# Side-chain swaps in a minibinder against methylated-DNA--protein-cysteine methyltransferase

A binder at this site on methylated-DNA--protein-cysteine methyltransferase must cover nonpolar side chains while accommodating the acidic and basic groups among them, on a surface made of both helices and loops. Everything said here about binding, structures and outcomes alike, comes from computational prediction rather than measurement.

Target sequence: MLYKSKYASPLGNLLILADNSSVLGLWFEDQKYYGASYSLEEAVYQENRVIKKVKEWLSDYFDGRKPAKEHLSLAPKVTDFRQKVLSILQTVPYGQTITYQQILDKLKENYGENVGSARAVGGAVGHNPISIIIPCHRVIGSDGSLTGYAGGIERKLKLLTLEDIR

Starting binder: EKRKTTLSSLKFDLRIFLKRVRRYREERRRILASGGGSGSAEKKLKELEKKFIKFVRVFLRNFLRNLRQFLEQEAQ

Modelled complex:
């Protein structure tokens, strides 16, 4: 059973998708790749234990607090390569950034020189199905540029400013 | 569908603005402490001020529009 619920954030409405144990998605309602490959109409509008924890996490985050290290189980439905990228993103602490090249370098260290490309890393970052909690907003260009964000550059800048990065 | 303006979003935007003002003041202070009066420091200050003024103009325009929208929504 899939459950979904809306969360009204200061940056716009978010949709939370979960099963009985794990967070499956978190999207701004007007972002790119909204809903990923899920048929959201099949999910029931209902809060479960997972969604309640996500809402508490989001409340703390948008209040400027650093929510406790994830007591959230995350289960993004992505390719094996993209999962590797998302796992690296989850290691980037609040208030810090990583570049696309640094992600690629870490992938090569962990999985070999032929693991992927900078373009493939960019695709994985842009298709992150669990916005904010998996911190793709903390990925920047080597020159410090914001480059892009599925939720829009304005939101990215505000998230980075909230975290005292910009 | 148009995004509704809430009191929470207005408060958040003000917090973001004040964080950027604080960062500007800290960076200005840092530049002056490292070499105030030098040509390099003067150039950095001008660039910093130019970027900050642009940010303030954009922020004020957007904030006032959103505040007006919020007040109109409350009047209904």

The binder has two helices. Initially, helix 1 runs from target P10, past target K158, T161 and L162, to the target's C-terminal tail. Below, target residues are labelled as such, and all others belong to the binder. Each design is compared with the baseline, the best design up to that point.

(1) The V58I swap reduces predicted affinity for the target. Neither valine nor the larger isoleucine keeps a stable contact with the target from this helix 2 position, so the contacts do not explain the loss. The starting binder remains the baseline.

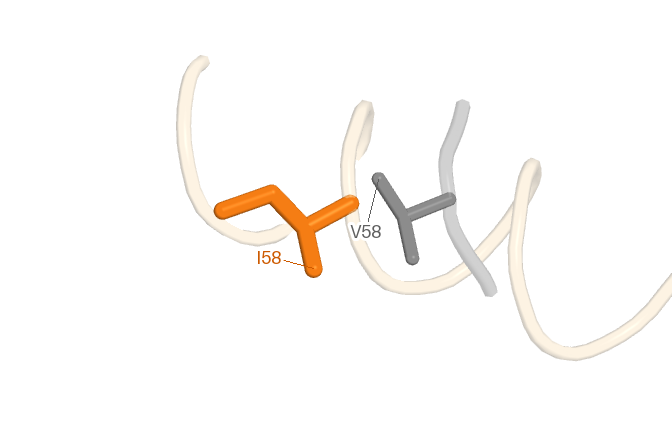
V58I, with no target residue near enough to draw; close-ups show the old side chain in gray, the new one in orange and target residues in blue. Only one of the repeated predictions is pictured each time, with dashes for its possible hydrogen bonds; the discussion ignores those that don't recur across predictions.

(2) R23Q is predicted to weaken binding. R23, on helix 1, hydrogen-bonds to the backbone of target D164, I165 and R166 and rests against the last of these. Glutamine only grazes that stretch and target T161. Shorter and uncharged, it probably cannot match arginine's reach toward the backbone oxygens.

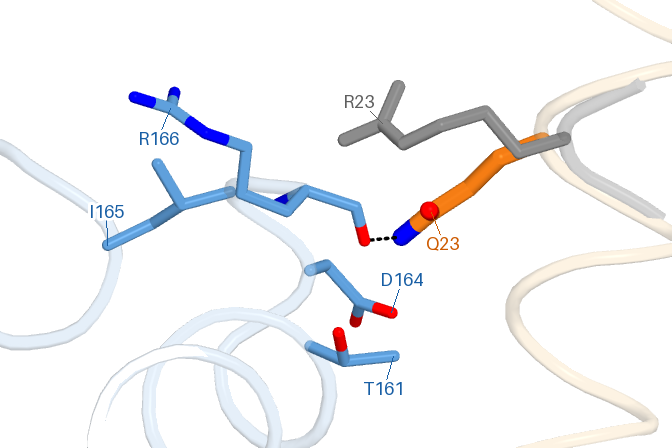
R23Q with target T161, D164, I165 and R166.

(3) Modelling indicates that N62S strengthens the interface. The asparagine on helix 2 scarcely reaches target E154, whereas serine sits against it and forms a hydrogen bond. A smaller polar group may let this helix settle closer. On helix 1, R20 gains a hydrogen bond to the backbone of target R166, while K19 and R20 lose packing against target T161. This design becomes the baseline.

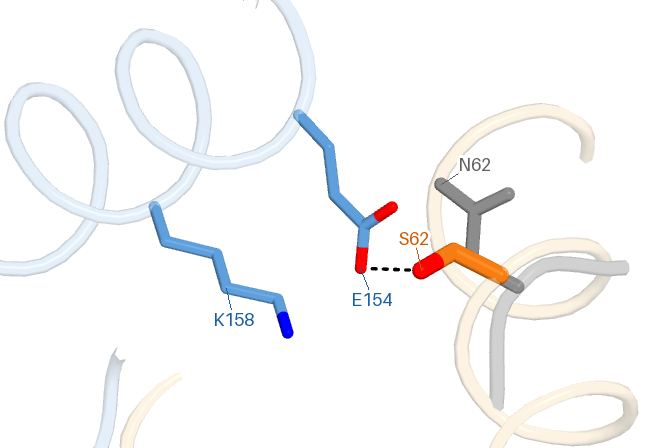
N62S with target E154 and K158, the old binder superposed on the new pose.

(4) For R3I, I16L, F55V and Q69I together, computed affinity shows little departure from the baseline. R3I removes a positive charge near target R155, and L16 keeps the contacts of I16 with target K158, T161 and L162. V55 loses the packing of F55 against target L157 and T161, while position 69 stays out of contact. Relieved repulsion may offset lost packing, but the effects are not separated. None of the swaps is kept.

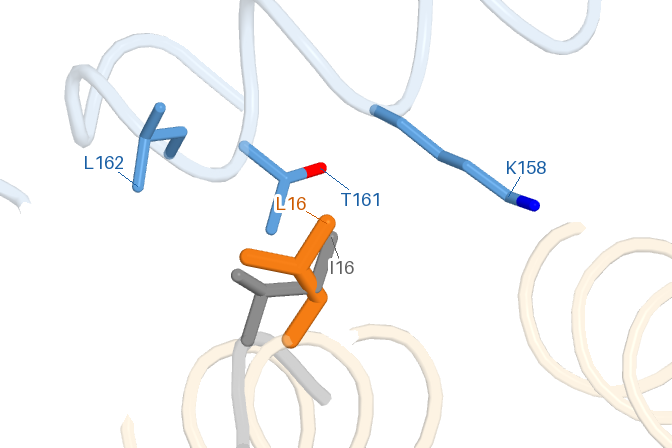
I16L with target K158, T161 and L162.

(5) Against the target, R20G makes for an essentially unchanged binder in the prediction. Arginine's packing and backbone hydrogen bond with target R166 disappear, and glycine only brushes target T161. The binder shifts, however, and K19 gains packing against target T161 and L162, which may compensate. The baseline keeps R20.

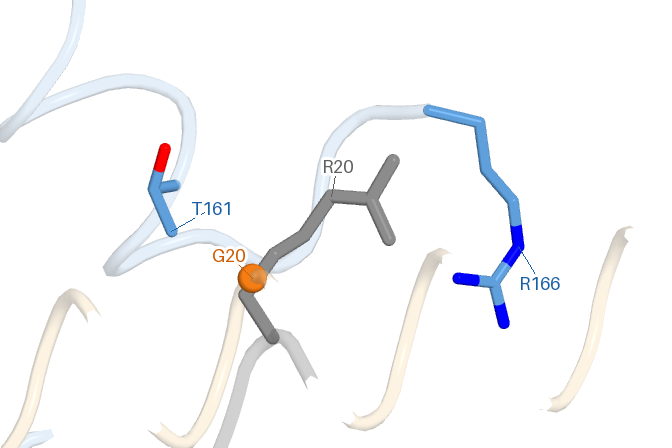
R20G with target T161 and R166.

(6) With F12V, the modelled complex seems far more loosely bound. F12, on helix 1, lies against target P10, L11, F62 and L162, a nonpolar cluster drawn from three separate stretches of the chain. With valine, the binder cannot be placed reliably. A short, branched side chain is probably unable to span the cluster as the ring does.

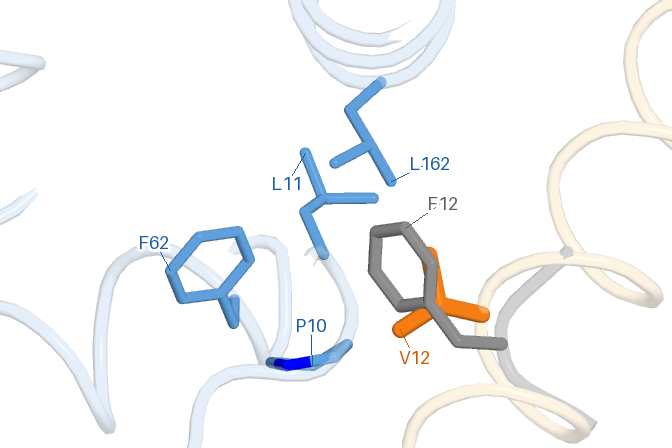
F12V with target P10, L11, F62 and L162.

(7) The V58I swap, now made in the presence of S62, is roughly neutral for predicted affinity. In this baseline V58 touches target L157, and isoleucine does the same without finding another partner. The swap is not kept, but its contrast with design 1 suggests that its effect depends on how helix 2 sits.

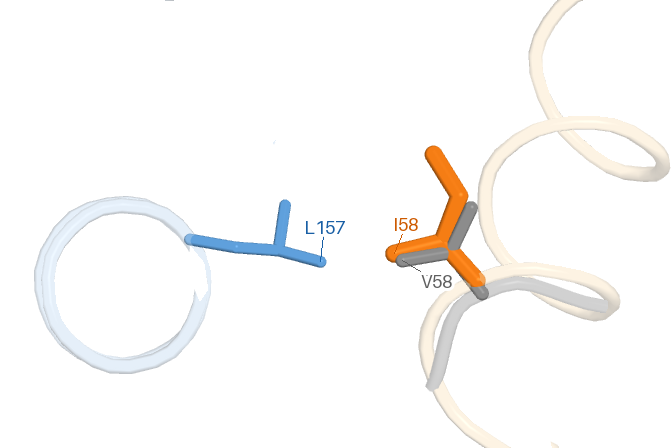
V58I with target L157.

(8) F12Y, R15M, I16F and R23S together greatly weaken predicted binding. No dependable placement emerges, so the new contacts are unknown. Tyrosine adds a hydroxyl where F12 meets the nonpolar cluster, and phenylalanine may crowd the space I16 fills. Methionine cannot reproduce the hydrogen bond from R15 to the backbone of target F62, nor serine the salt bridge from R23 to target D164. Any of these could contribute.

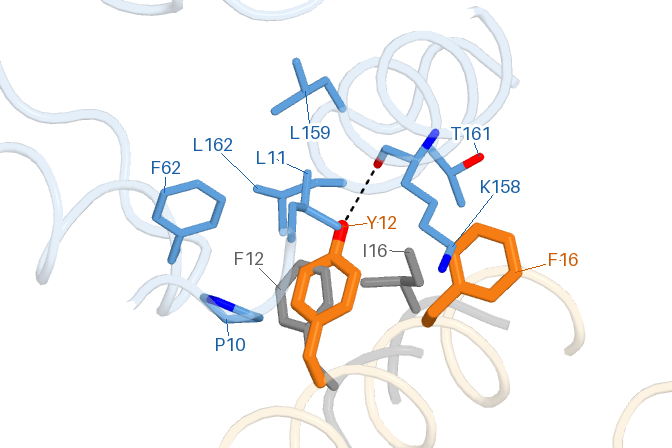
F12Y and I16F with target P10, L11, F62, K158, L159, T161 and L162.

(9) Modelling indicates that S9A leaves the interface about as strong. Binder S9 rests against target P10, which alanine only skims, and nearby contacts are both gained and lost. The hydroxyl appears to matter little in this baseline, which nevertheless retains serine.

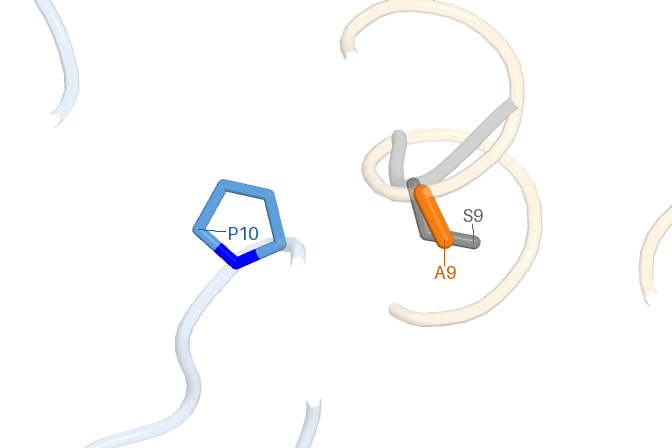
Binder S9A with target P10.

(10) For R15M, R30E, V58I and F59L together, computed affinity improves on the baseline. R30 has no lasting target contact, but E30 forms a salt bridge with target R166. On helix 2, I58 reaches target E154 as well as L157, and L59 nestles against target L157 and K158, which F59 hardly meets. Such aliphatic groups suit both leucine and the hydrocarbon stems of charged side chains. M15 gives up arginine's hydrogen bond to the backbone of target F62 and only grazes target L162. The new ion pair and closer packing plausibly outweigh that loss, though no single swap can be credited. All four enter the baseline.

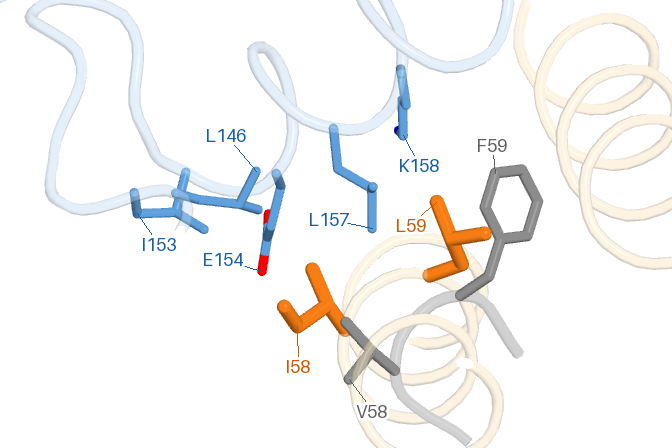
V58I and F59L with target L146, I153, E154, L157 and K158.

(11) The S62D swap reduces predicted affinity. S62 now lies against target E154 and hydrogen-bonds to target K158. Aspartate forms a salt bridge with that lysine but also brings negative charge close to the glutamate. A neutral hydroxyl seems better suited to a position between opposite charges.

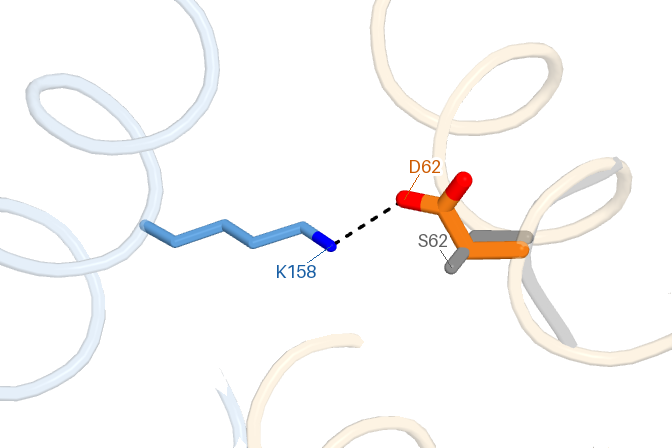
S62D with target K158, the old binder superposed on the new pose.

(12) I16L, S40E, K51D and I58L are together expected to weaken binding. L16 again preserves the contacts of isoleucine, position 40 remains out of contact, and D51 loses lysine's marginal touch on target R166. L58 still meets target E154 but no longer target L157, and R20 loses its hydrogen bonds to target T161 and I165. These losses may explain the decline, although no swap is isolated.

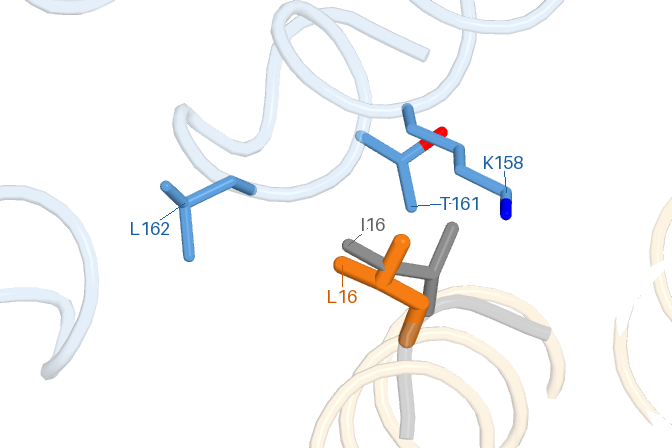
I16L with target K158, T161 and L162.

(13) Modelling indicates that R20F, L59M, R61H and S62G jointly weaken the interface. Phenylalanine cannot make the hydrogen bonds of R20, and M59 retains target L157 but loses target K158. H61 lacks arginine's salt bridge to target E154, while G62 has no hydroxyl to offer target K158. The combined loss of polar contacts on both helices is a likely cause.

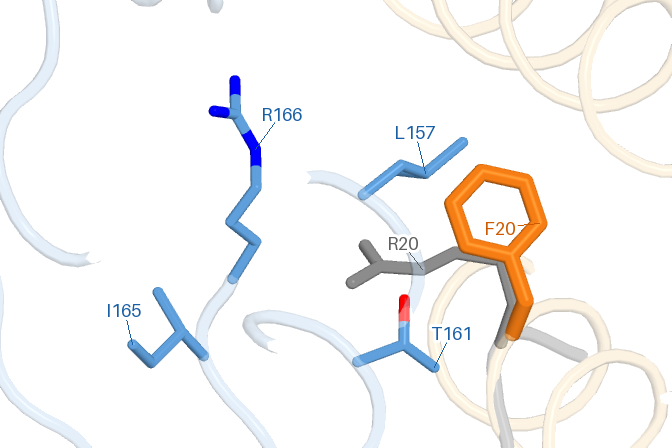
R20F with target L157, T161, I165 and R166.

(14) For R3H, E27A, K51D and R65I together, computed affinity falls far below the baseline. None of the new side chains holds a target contact. R3H removes the repulsion with target R155, but also a hydrogen bond to the backbone of target L11. E27 packing and the faint K51 contact at target R166 vanish, as does the salt bridge from R65 to target E154. Losses around the rim of the interface may add up, though their shares are unknown.

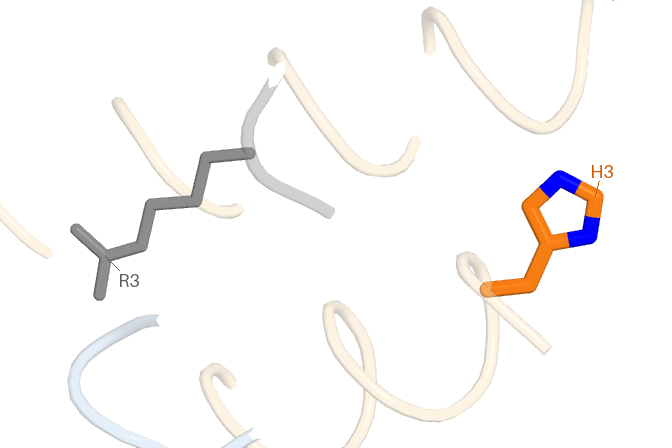
R3H, the old binder superposed on the new pose, with no target residue near enough to draw.

(15) Against the target, S9A, F12I, K19Q and S62L make for a much worse predicted binder. Its position on the target is uncertain, so only the old contacts offer clues. Glutamine cannot keep the salt bridge from K19 to target D164, and leucine cannot hydrogen-bond to target K158 as S62 does. Because S9A alone is tolerated in an earlier baseline and F12V is not, losing the F12 ring is a reasonable, unproven suspect.

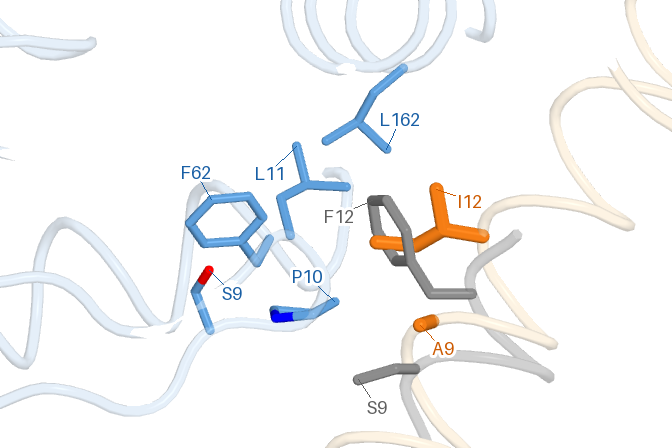
Binder F12I and S9A with target S9, P10, L11, F62 and L162.

(16) With I16L, E27Q, E30A and R61E, the modelled complex seems more loosely bound. L16 keeps the same partners as I16, but Q27 and A30 lose the packing and salt bridge, respectively, at target R166. R61E reverses a charge and breaks the salt bridge to target E154. Poorer charge pairing is the likeliest explanation, and the baseline stands.

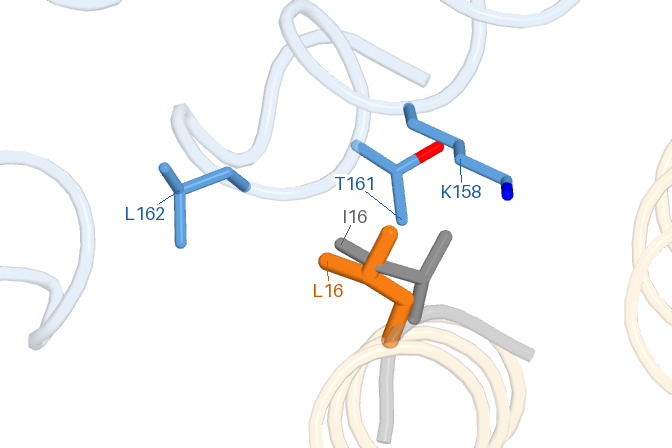
I16L with target K158, T161 and L162.

The best design overall is design 10, which carries R15M, R30E, V58I, F59L and N62S. It is predicted to bind far better than the starting binder, and its interface is modelled with confidence.

Final binder: EKRKTTLSSLKFDLMIFLKRVRRYREERREILASGGGSGSAEKKLKELEKKFIKFVRILLRSFLRNLRQFLEQEAQ

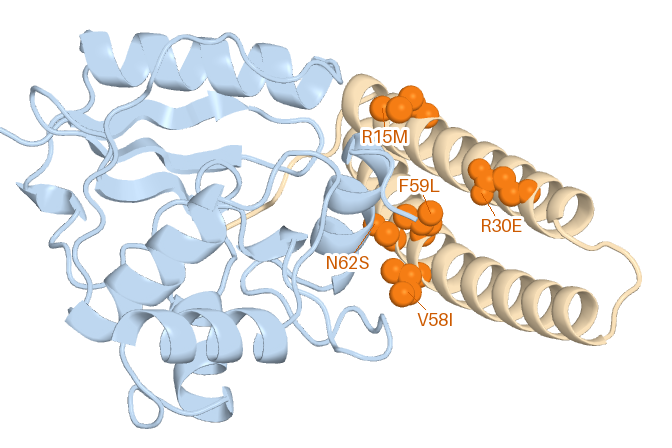
The final complex, with the target in pale blue, the binder in pale orange and side chains that differ from the start as orange spheres.

The predictions favor a nonpolar center built from both binder helices. On helix 1, phenylalanine at 12 covers target P10, L11, F62 and L162, and an aliphatic residue at 16 lies against target K158, T161 and L162. On helix 2, F55, I58 and L59 surround target L157. Position 62 does best with a small, neutral hydrogen-bonding side chain between target E154 and K158.

Around this center, the favored design pairs R61 and R65 with target E154, K19 with target D164 and E30 with target R166, although support for these pairs comes from grouped swaps. Arginine at 23 reaches the backbone of the target's tail, while positions 9 and 20 tolerate smaller residues in the baseline where they are tested alone. The predictions argue against replacing the F12 ring with a branched aliphatic group, exchanging R23 for a shorter neutral residue, placing an acid at 62, or stripping away several polar contacts at the rim together.